# Changing a minibinder against a Bacteroides MarR family regulator

The target was a MarR family transcriptional regulator from Bacteroides.

Target sequence: MKTKLDEYVGYNIFVVASLLKRQIFRILSKQNINITPDQWIVLSYIWENDGQTISELVKNSNKDFANVTRIINKLVKLGYVIKEHSKEDGRSVIVYATKEARILEERLNDCWMKSVNISMKGLSKEEQDYLLLLLDRIKVNSLEFLEKDEINE

Starting binder sequence: GEERFLRVFEYYANRWDEMMEEFEDAFDELTPEEREEMLERMDEMMEEFREAMDEAREEMEEEEEEEEEQ

This is the structural model for those sequences.
């Protein structure tokens, strides 16, 4: 039985993810915003709880320590984050969002909403909820396999 | 066959990841025109990806037809 490429779920999930990522980058660039979506996610955690350690950010984000550290260093360079060493622990690094980052927040939210509205055009709330359910089921199955492969064999 | 189909997918997924990492690392240093140029190259790579996947799919289907005839 022939199967069109358009019917291969894994391939098409990859294609959609790549399109969404390119789309948000174009929107950010047109607004003269110089941070990436990954940098935005980390900055959002900092906004939510200013004064966290990098270790706390790693725990709260879906990123490893090296990735978070690299992102933080870039945000410092761009003027959106300040790093301090903890006076109590000396080894812990505490991060704070700058005033410049706070001013940027509304513009970033507008960019995100624009991107979502473009991509979800013509989809009902019910369709979006069902899509989320299906994606979660795929995620759970994949995580279960990765955990089993790690334990058994 | 199926093995080549998966290898083509893996090749282009890795190539995409590499291009995206390079773009992300440079994003704040690029002009708007440079950003658009890099995004266009990613568009072109995605077209190559589709063509390669279609070719691999056709080969897989041809192999399945030959096995059924034997």
């Amino acid at each position: 039985m022939k199967t069109k490429l358009d019917e291969y779920v894994g391939y098409n999930i990859f294609v959609v993810a790549s399109l969404l990522k390119r789309q948000i980058f174009r929107i950010l660039s047109k607004q003269n915003i110089n941070i990436t979506p990954d940098q935005w996610i980390v900055l959002s955690y900092i906004w939510e709880n200013d004064g966290q350690t990098i270790s706390e950010l790693v725990k709260n984000s879906n990123k490893d320590f090296a990735n978070v550290t690299r992102i933080i260093n870039k945000l410092v360079k761009l003027g959106y984050v300040i790093k301090e060493h903890s006076k109590e622990d000396g080894r812990s690094v505490i991060v704070y969002a700058t005033k410049e980052a706070r001013i940027l927040e509304e513009r970033l939210n507008d960019c995100w909403m624009k991107s979502v509205n473009i991509s979800m055009k013509g989809l009902s709330k019910e369709e979006q909820d069902y899509l989320l359910l299906l994606l979660d089921r795929i995620k759970v199955n994949s995580l279960e396999f990765l955990e089993k492969d790690e334990i058994n064999e | 066959g199926e093995e080549r189909f998966l290898r083509v997918f893996e090749y282009y997924a890795n190539r995409w990841d590499e291009m995206m990492e390079e773009f992300e690392d440079a994003f704040d240093e690029l002009t708007p025109e440079e950003r658009e140029e890099m995004l266009e190259r990613m568009d072109e790579m995605m077209e190559e990806f589709r063509e390669a996947m279609d070719e691999a799919r056709e080969e897989m289907e041809e192999e399945e037809e030959e096995e059924e005839e034997q």

All structures, gains, losses and ties described here were computed rather than measured.

## Round 1: F5M/F9I/F27I

The F5M/F9I/F27I variant was predicted to bind far worse than the starting design, which remained the baseline. In the baseline's first helix, Phe5 lay against target Leu5 and Tyr8, Phe9 against target Tyr11 and Phe14, and Phe27 against target Phe25, Ser29 and Asn34 to Thr36. The variant could not be placed reliably. Removing three aromatic rings probably cost too much packing surface, though no single change could be blamed.

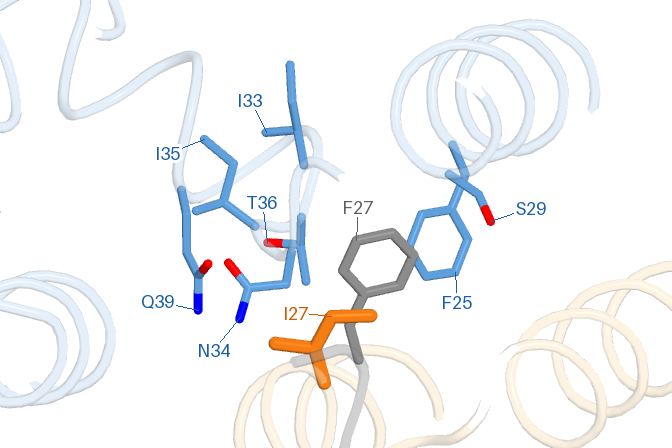
F27I near target Phe25, Ser29 and Ile33 to Thr36, with the old side chain gray, the new one orange and target residues blue. Here and below, any dashes link polar atoms that lie close in one sampled model; the text counts only contacts that most of the models share.

## Round 2: F5L/E24Y/R57L

As a result of F5L/E24Y/R57L, much predicted affinity was lost. Binder Glu24, in the first helix, had formed a salt bridge with target Lys21, while Arg57, in the second, had rested on target Lys4 and Tyr8. Tyrosine could not supply Glu24's negative charge, and both leucines were smaller than the residues they replaced. With no trustworthy model of the complex, these remained possible causes only.

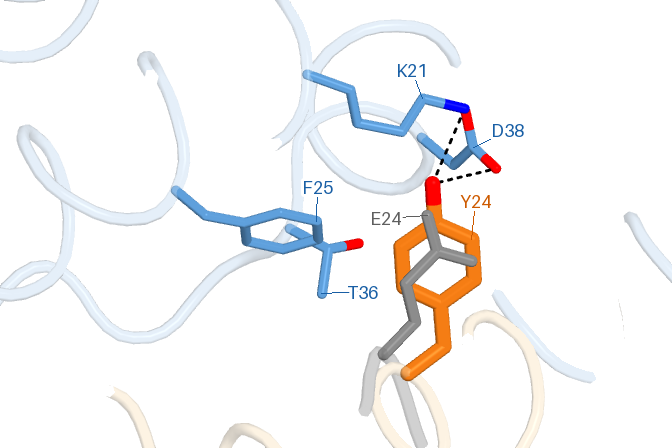
E24Y with target Lys21, Phe25, Thr36 and Asp38.

## Round 3: F9V/D28T/D54F

In the predictions, F9V/D28T/D54F came out far behind the baseline. Binder Val9 held neither of Phe9's aromatic partners. Thr28 still met target Asn34 but lacked Asp28's salt bridge to target Lys74 and its contact with Leu78. In the second helix, Asp54 had only grazed target Leu5, and phenylalanine found no stable partner, so its added bulk apparently offered no compensation.

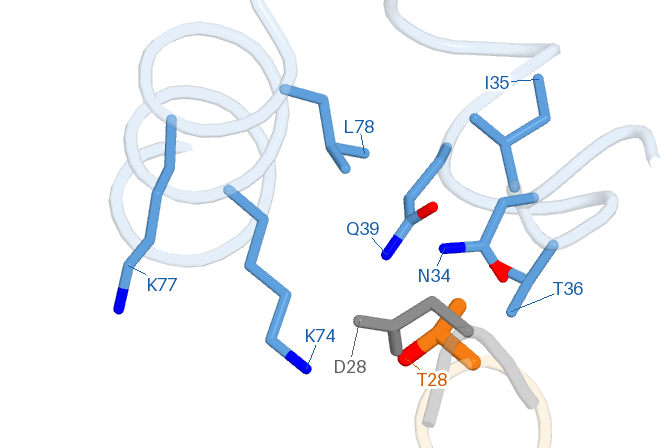
D28T with target Asn34, Thr36, Lys74 and Leu78.

## Round 4: A13D

The A13D form was predicted to grip the target more tightly and became the baseline. Binder residue 13, in the first helix, lay against target Phe14 both before and after. A longer side chain may have fitted the ring better, but no new salt bridge or hydrogen bond appeared to explain the gain.

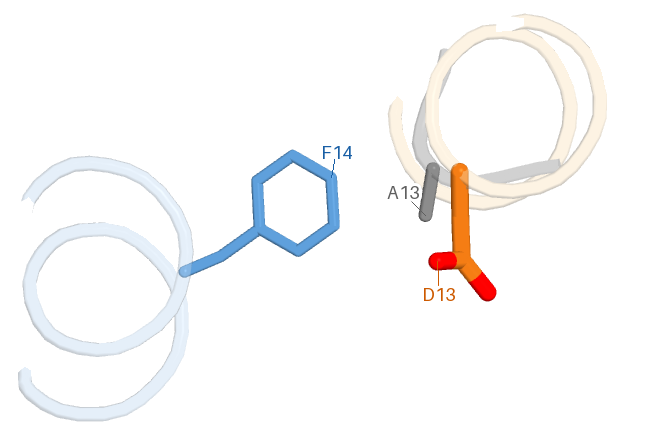
A13D beside target Phe14.

## Round 5: F5Y/F27Y/D43E

The F5Y/F27Y/D43E variant was expected to bind far worse than the A13D baseline. Binder Tyr27 kept most of the earlier packing and added hydrogen bonds to the target backbone at Ser29 and Ile33. However, Tyr5 lost target Leu5 and only brushed Tyr8. In the second helix, Asp43 had bridged target Arg22 and Arg26, whereas Glu43 paired with Arg22 alone. Those losses may have outweighed the new bonds.

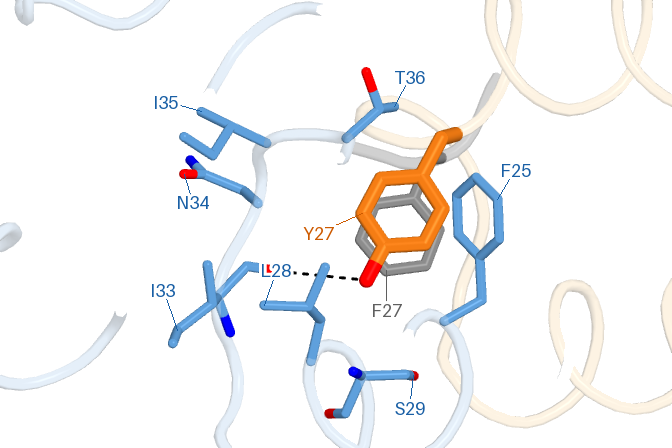
F27Y with target Phe25, Ser29 and Ile33 to Thr36.

## Round 6: E24R/D28N/F49L

With E24R/D28N/F49L, computed affinity fell steeply, and no dependable binding arrangement emerged. The binder lost the acids that had paired with target Lys21 and Lys74, and Arg24 risked repelling the former. Leu49 also removed a second-helix ring that had contacted target Tyr11 and Phe14. Any of these could have contributed.

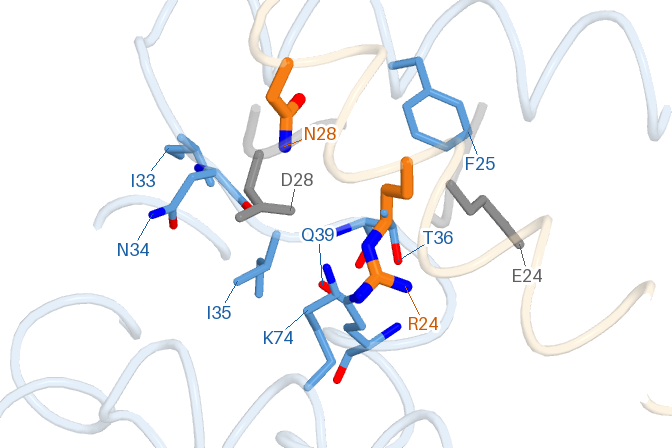
E24R and D28N, laid onto the earlier design's pose, near target Phe25, Asn34, Thr36 and Lys74.

## Round 7: F5E/F9L/E36Q

F5E/F9L/E36Q finished far behind the baseline in predicted binding. None of the new residues kept a lasting contact. Binder Glu5 put a charge where a ring had met target Leu5 and Tyr8, and Leu9 failed to hold target Tyr11 and Phe14. In the second helix, neutral Gln36 gave up a salt bridge to target Arg26. Both packing and charge pairing appeared to suffer.

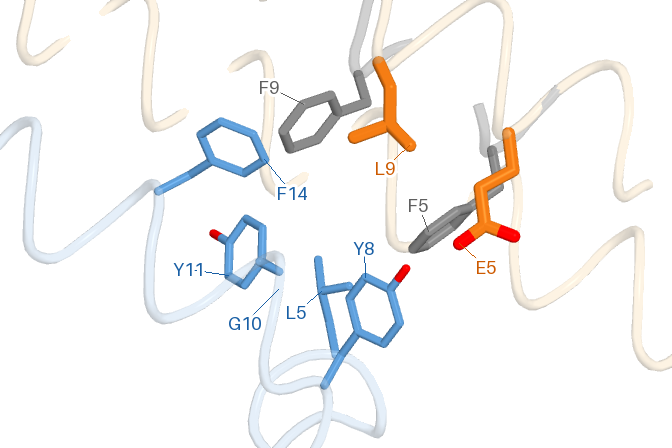
F9L and F5E with target Leu5, Tyr8, Tyr11 and Phe14.

## Round 8: D28L

The D28L form was modelled as gripping the target far less tightly. Binder Leu28 settled against target Asn34, Ile35 and Thr36, abandoning Lys74 and Leu78. Nearby, binder Glu24 traded its salt bridge with target Lys21 for hydrogen bonds to Thr36 and the Asp38 backbone. This lone change suggested that hydrophobic packing could not replace the acid at position 28, consistent with the poor showing of the threonine and asparagine variants.

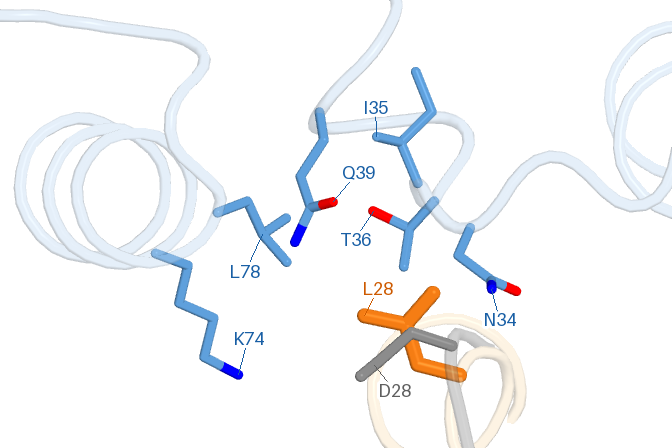
D28L with target Asn34 to Thr36, Lys74 and Leu78.

## Round 9: E40Q

The E40Q variant was predicted to bind far worse. Binder Glu40, in the second helix, had only skimmed target Arg26, and glutamine made no consistent contact. Elsewhere, binder Arg35 lost its hydrogen bond to target Ser29, and binder Glu61 and Glu65 left target Lys2. Weaker attraction to the target's arginines was plausible, but the local contacts did not explain so large a drop.

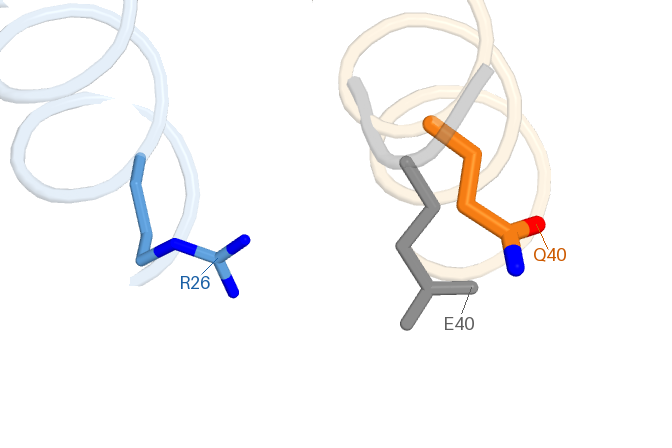
E40Q near target Arg26.

## Round 10: E29D

As a result of E29D, predicted affinity dropped sharply. At the end of the binder's first helix, Glu29 had made marginal contact with target Lys77, and the shorter aspartate grazed Lys74 instead. The charge was unchanged, so reach or aspartate's lower helix propensity may have mattered. The contacts alone gave little reason for the loss.

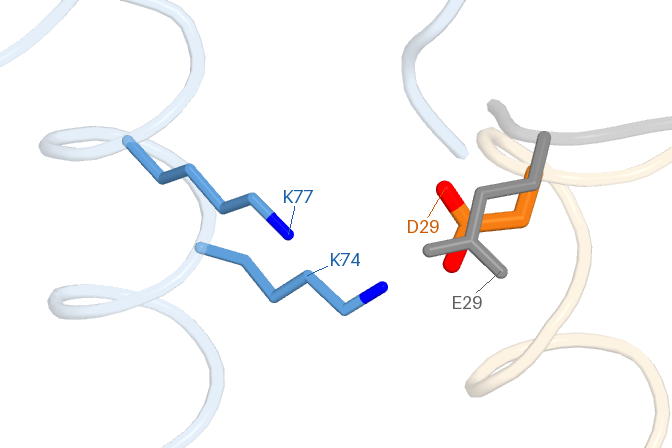
E29D with target Lys74 and Lys77.

## Round 11: F23L

F23L came out about level with the baseline in the predictions and was not kept. Binder Leu23 leaned on target Phe25 just as phenylalanine had. This first-helix position seemed not to need a ring, provided a hydrophobic side chain still reached its partner.

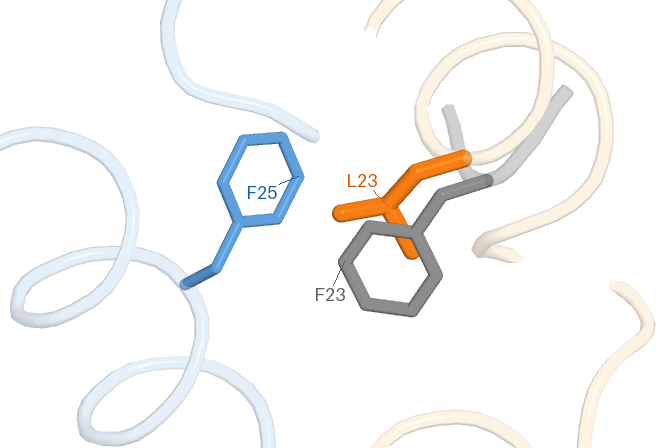
F23L beside target Phe25.

## Round 12: W16H/M42I/D43Q

The W16H/M42I/D43Q form was expected to grip about as tightly as the baseline, which stayed in place. In the first helix, Trp16 had spanned target Phe14, Ser18, Lys21 and Arg22. The smaller histidine reached only the first two but hydrogen-bonded to Ser18. Binder Ile42 met target Arg22 more fully than methionine had, while Gln43 exchanged both arginine salt bridges for a hydrogen bond to Arg22. Gains and losses may have cancelled, and Asp43's charge was dispensable in this combination.

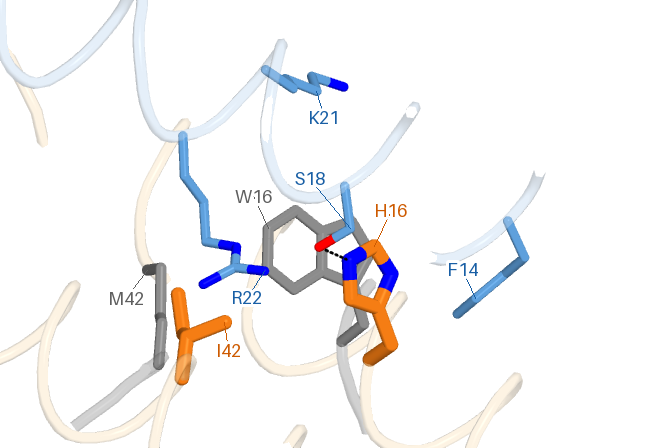
W16H and M42I with target Phe14, Ser18, Lys21 and Arg22.

## Round 13: F5I/M20V/R57L

The F5I/M20V/R57L variant was predicted to bind worse. Binder Ile5 did not hold target Leu5 or Tyr8. Val20, midway along the first helix, kept target Lys21 but lost Phe25, and Leu57 kept target Leu5 and Tyr8 but lost Lys4. Salt bridges to target Lys21 and Arg26 also disappeared. The loss of Phe5 was one suspect, since every variant lacking it had fared poorly, although it was never changed alone.

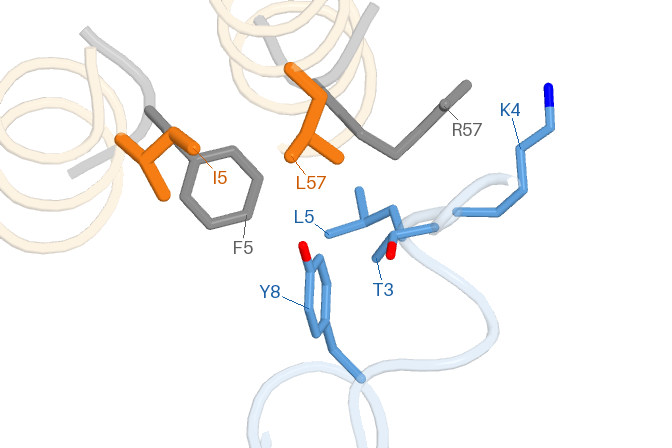
R57L and F5I with target Thr3, Lys4, Leu5 and Tyr8.

## Round 14: D13Q

With D13Q, predicted affinity was neither appreciably gained nor lost, and the baseline kept Asp13. Binder Gln13 preserved the contact with target Phe14. Because a neutral amide served about as well as an acid, the earlier advantage over alanine probably did not depend on negative charge.

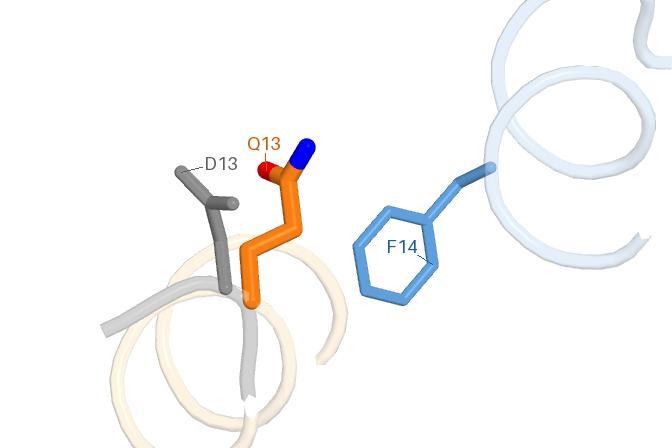
D13Q beside target Phe14.

## Round 15: D54E

D54E was computed to be roughly level with the baseline and was set aside. Either acid at binder position 54 made only glancing contact with target Leu5. Extra length apparently mattered little at this edge of the interface.

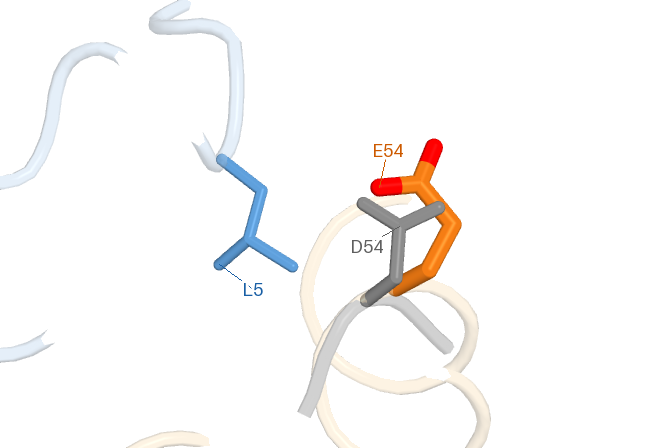
D54E near target Leu5.

## Round 16: L39S

The L39S form was predicted to grip far less tightly. Binder Leu39 had projected from the second helix against target Arg22, Phe25 and Arg26, whereas serine scarcely reached Arg22. Binder Trp16 and Met20 also lost contact with target Arg22 and Phe25, respectively. Arginine's long stem offers hydrophobic surface, and leucine probably anchored this region by nestling between two such stems and a ring.

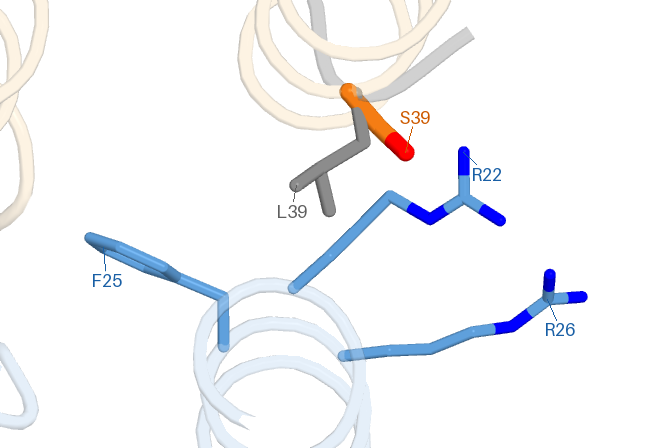
L39S with target Arg22, Phe25 and Arg26.

## Round 17: M20S

The M20S variant was expected to bind about as well as the baseline and was not adopted. Binder Ser20 replaced methionine's packing against target Lys21 and Phe25 with a hydrogen bond to Lys21. Binder Glu24 also gained hydrogen bonds to target Thr36 and the Asp38 backbone. Unlike at position 39, polar contacts seemed able to make up for lost bulk.

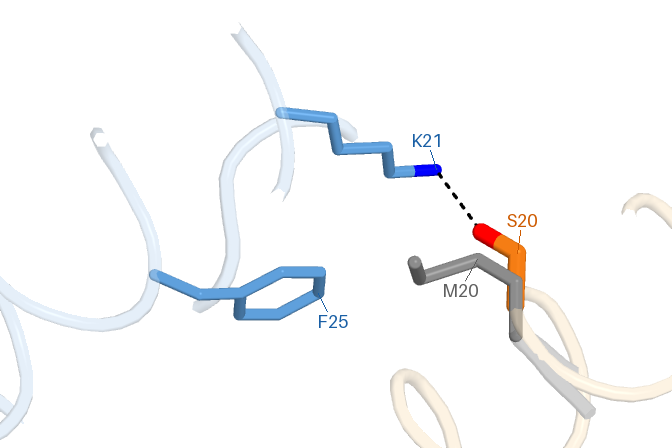
M20S with target Lys21 and Phe25.

## Round 18: F27Y/E36F/F49N

As a result of F27Y/E36F/F49N, a great deal of modelled affinity was lost. Binder Tyr27 again bonded to the target backbone at Ser29 and Ile33. Phe36, however, could not form a salt bridge and hardly met target Arg26. Binder Asn49 hydrogen-bonded to target Tyr11 but lost Phe14. The missing ion pair and aromatic contact were plausible causes, though their effects could not be separated.

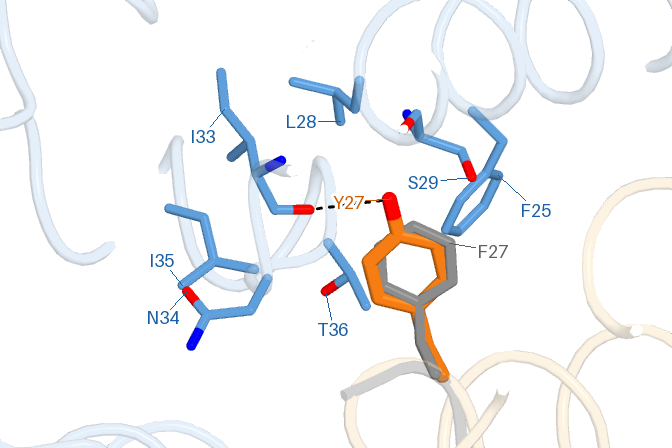
F27Y among target Phe25, Ser29 and Ile33 to Thr36.

## Round 19: D13Q/F27Y/D54E

In the predictions, D13Q/F27Y/D54E came out ahead of the baseline and replaced it. Binder Gln13 stayed on target Phe14, and Glu54 remained peripheral. Tyr27 kept its ring against target Phe25 and Asn34 to Thr36, with hydrogen bonds to the Ser29 and Ile33 backbone. Binder Phe9 also gained target Gly10, and Arg57 bonded to the target's Thr3 backbone, although a few other contacts lapsed.

D13Q and D54E had each been neutral alone, which pointed toward tyrosine, but F27Y was never isolated and the changes may have acted together. Its earlier appearances had probably been undermined by the accompanying changes.

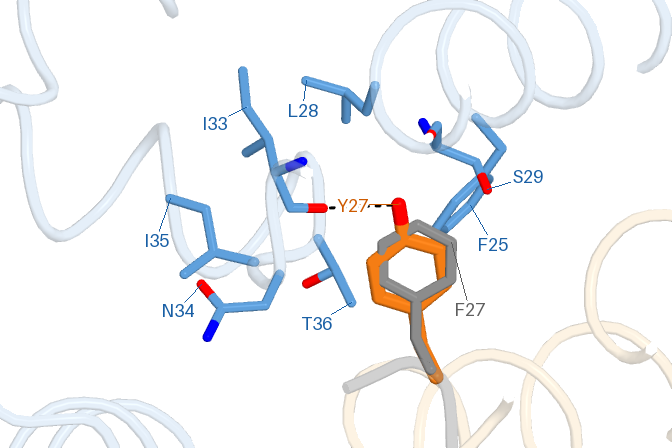
F27Y alongside target Phe25, Ser29 and Ile33 to Thr36.

## The resulting design

The best design overall came from round 19 and carried A13Q/F27Y/D54E relative to the start. Its interface was modelled with confidence, and its predicted binding was far better than the starting design's.

Final binder sequence: GEERFLRVFEYYQNRWDEMMEEFEDAYDELTPEEREEMLERMDEMMEEFREAMEEAREEMEEEEEEEEEQ

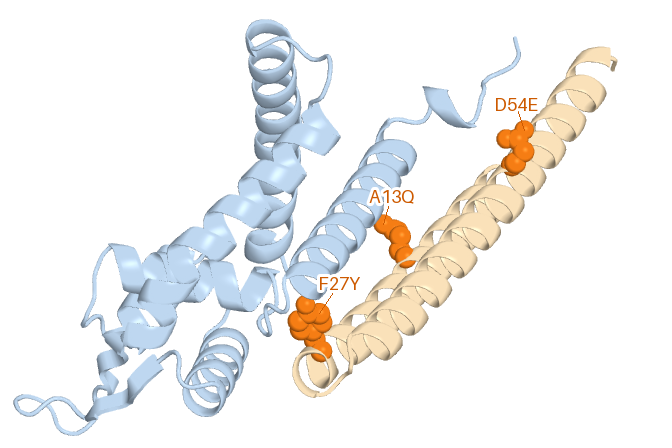
The whole final complex, with the target pale blue, the binder pale orange and the side chains that differ from the start as orange spheres.

## What the target wanted from a binder

The predictions favored phenylalanine at binder positions 5, 9 and 49, covering target Leu5, Tyr8, Tyr11 and Phe14. Every replacement fared poorly, although always alongside other changes. Position 13 did better with aspartate than alanine, and glutamine served about as well. At position 27, the favored design used tyrosine, combining ring packing with hydrogen bonds to the target backbone.

The clearest single-change evidence supported hydrophobic Leu39 against target Arg22, Phe25 and Arg26, and acidic Asp28 opposite target Lys74. The predictions also favored keeping binder Glu29 and Glu40 despite their sparse contacts. Less directly, they supported binder Glu24 and Glu36, which paired with target Lys21 and Arg26.

The binder tolerated serine at 20, leucine at 23, glutamate at 54 and the combined changes at 16, 42 and 43. The changes to avoid, by these predictions, were stripping out the main aromatic rings, putting a small polar residue at 39, shortening Glu29 and removing the charge at 28 or 40.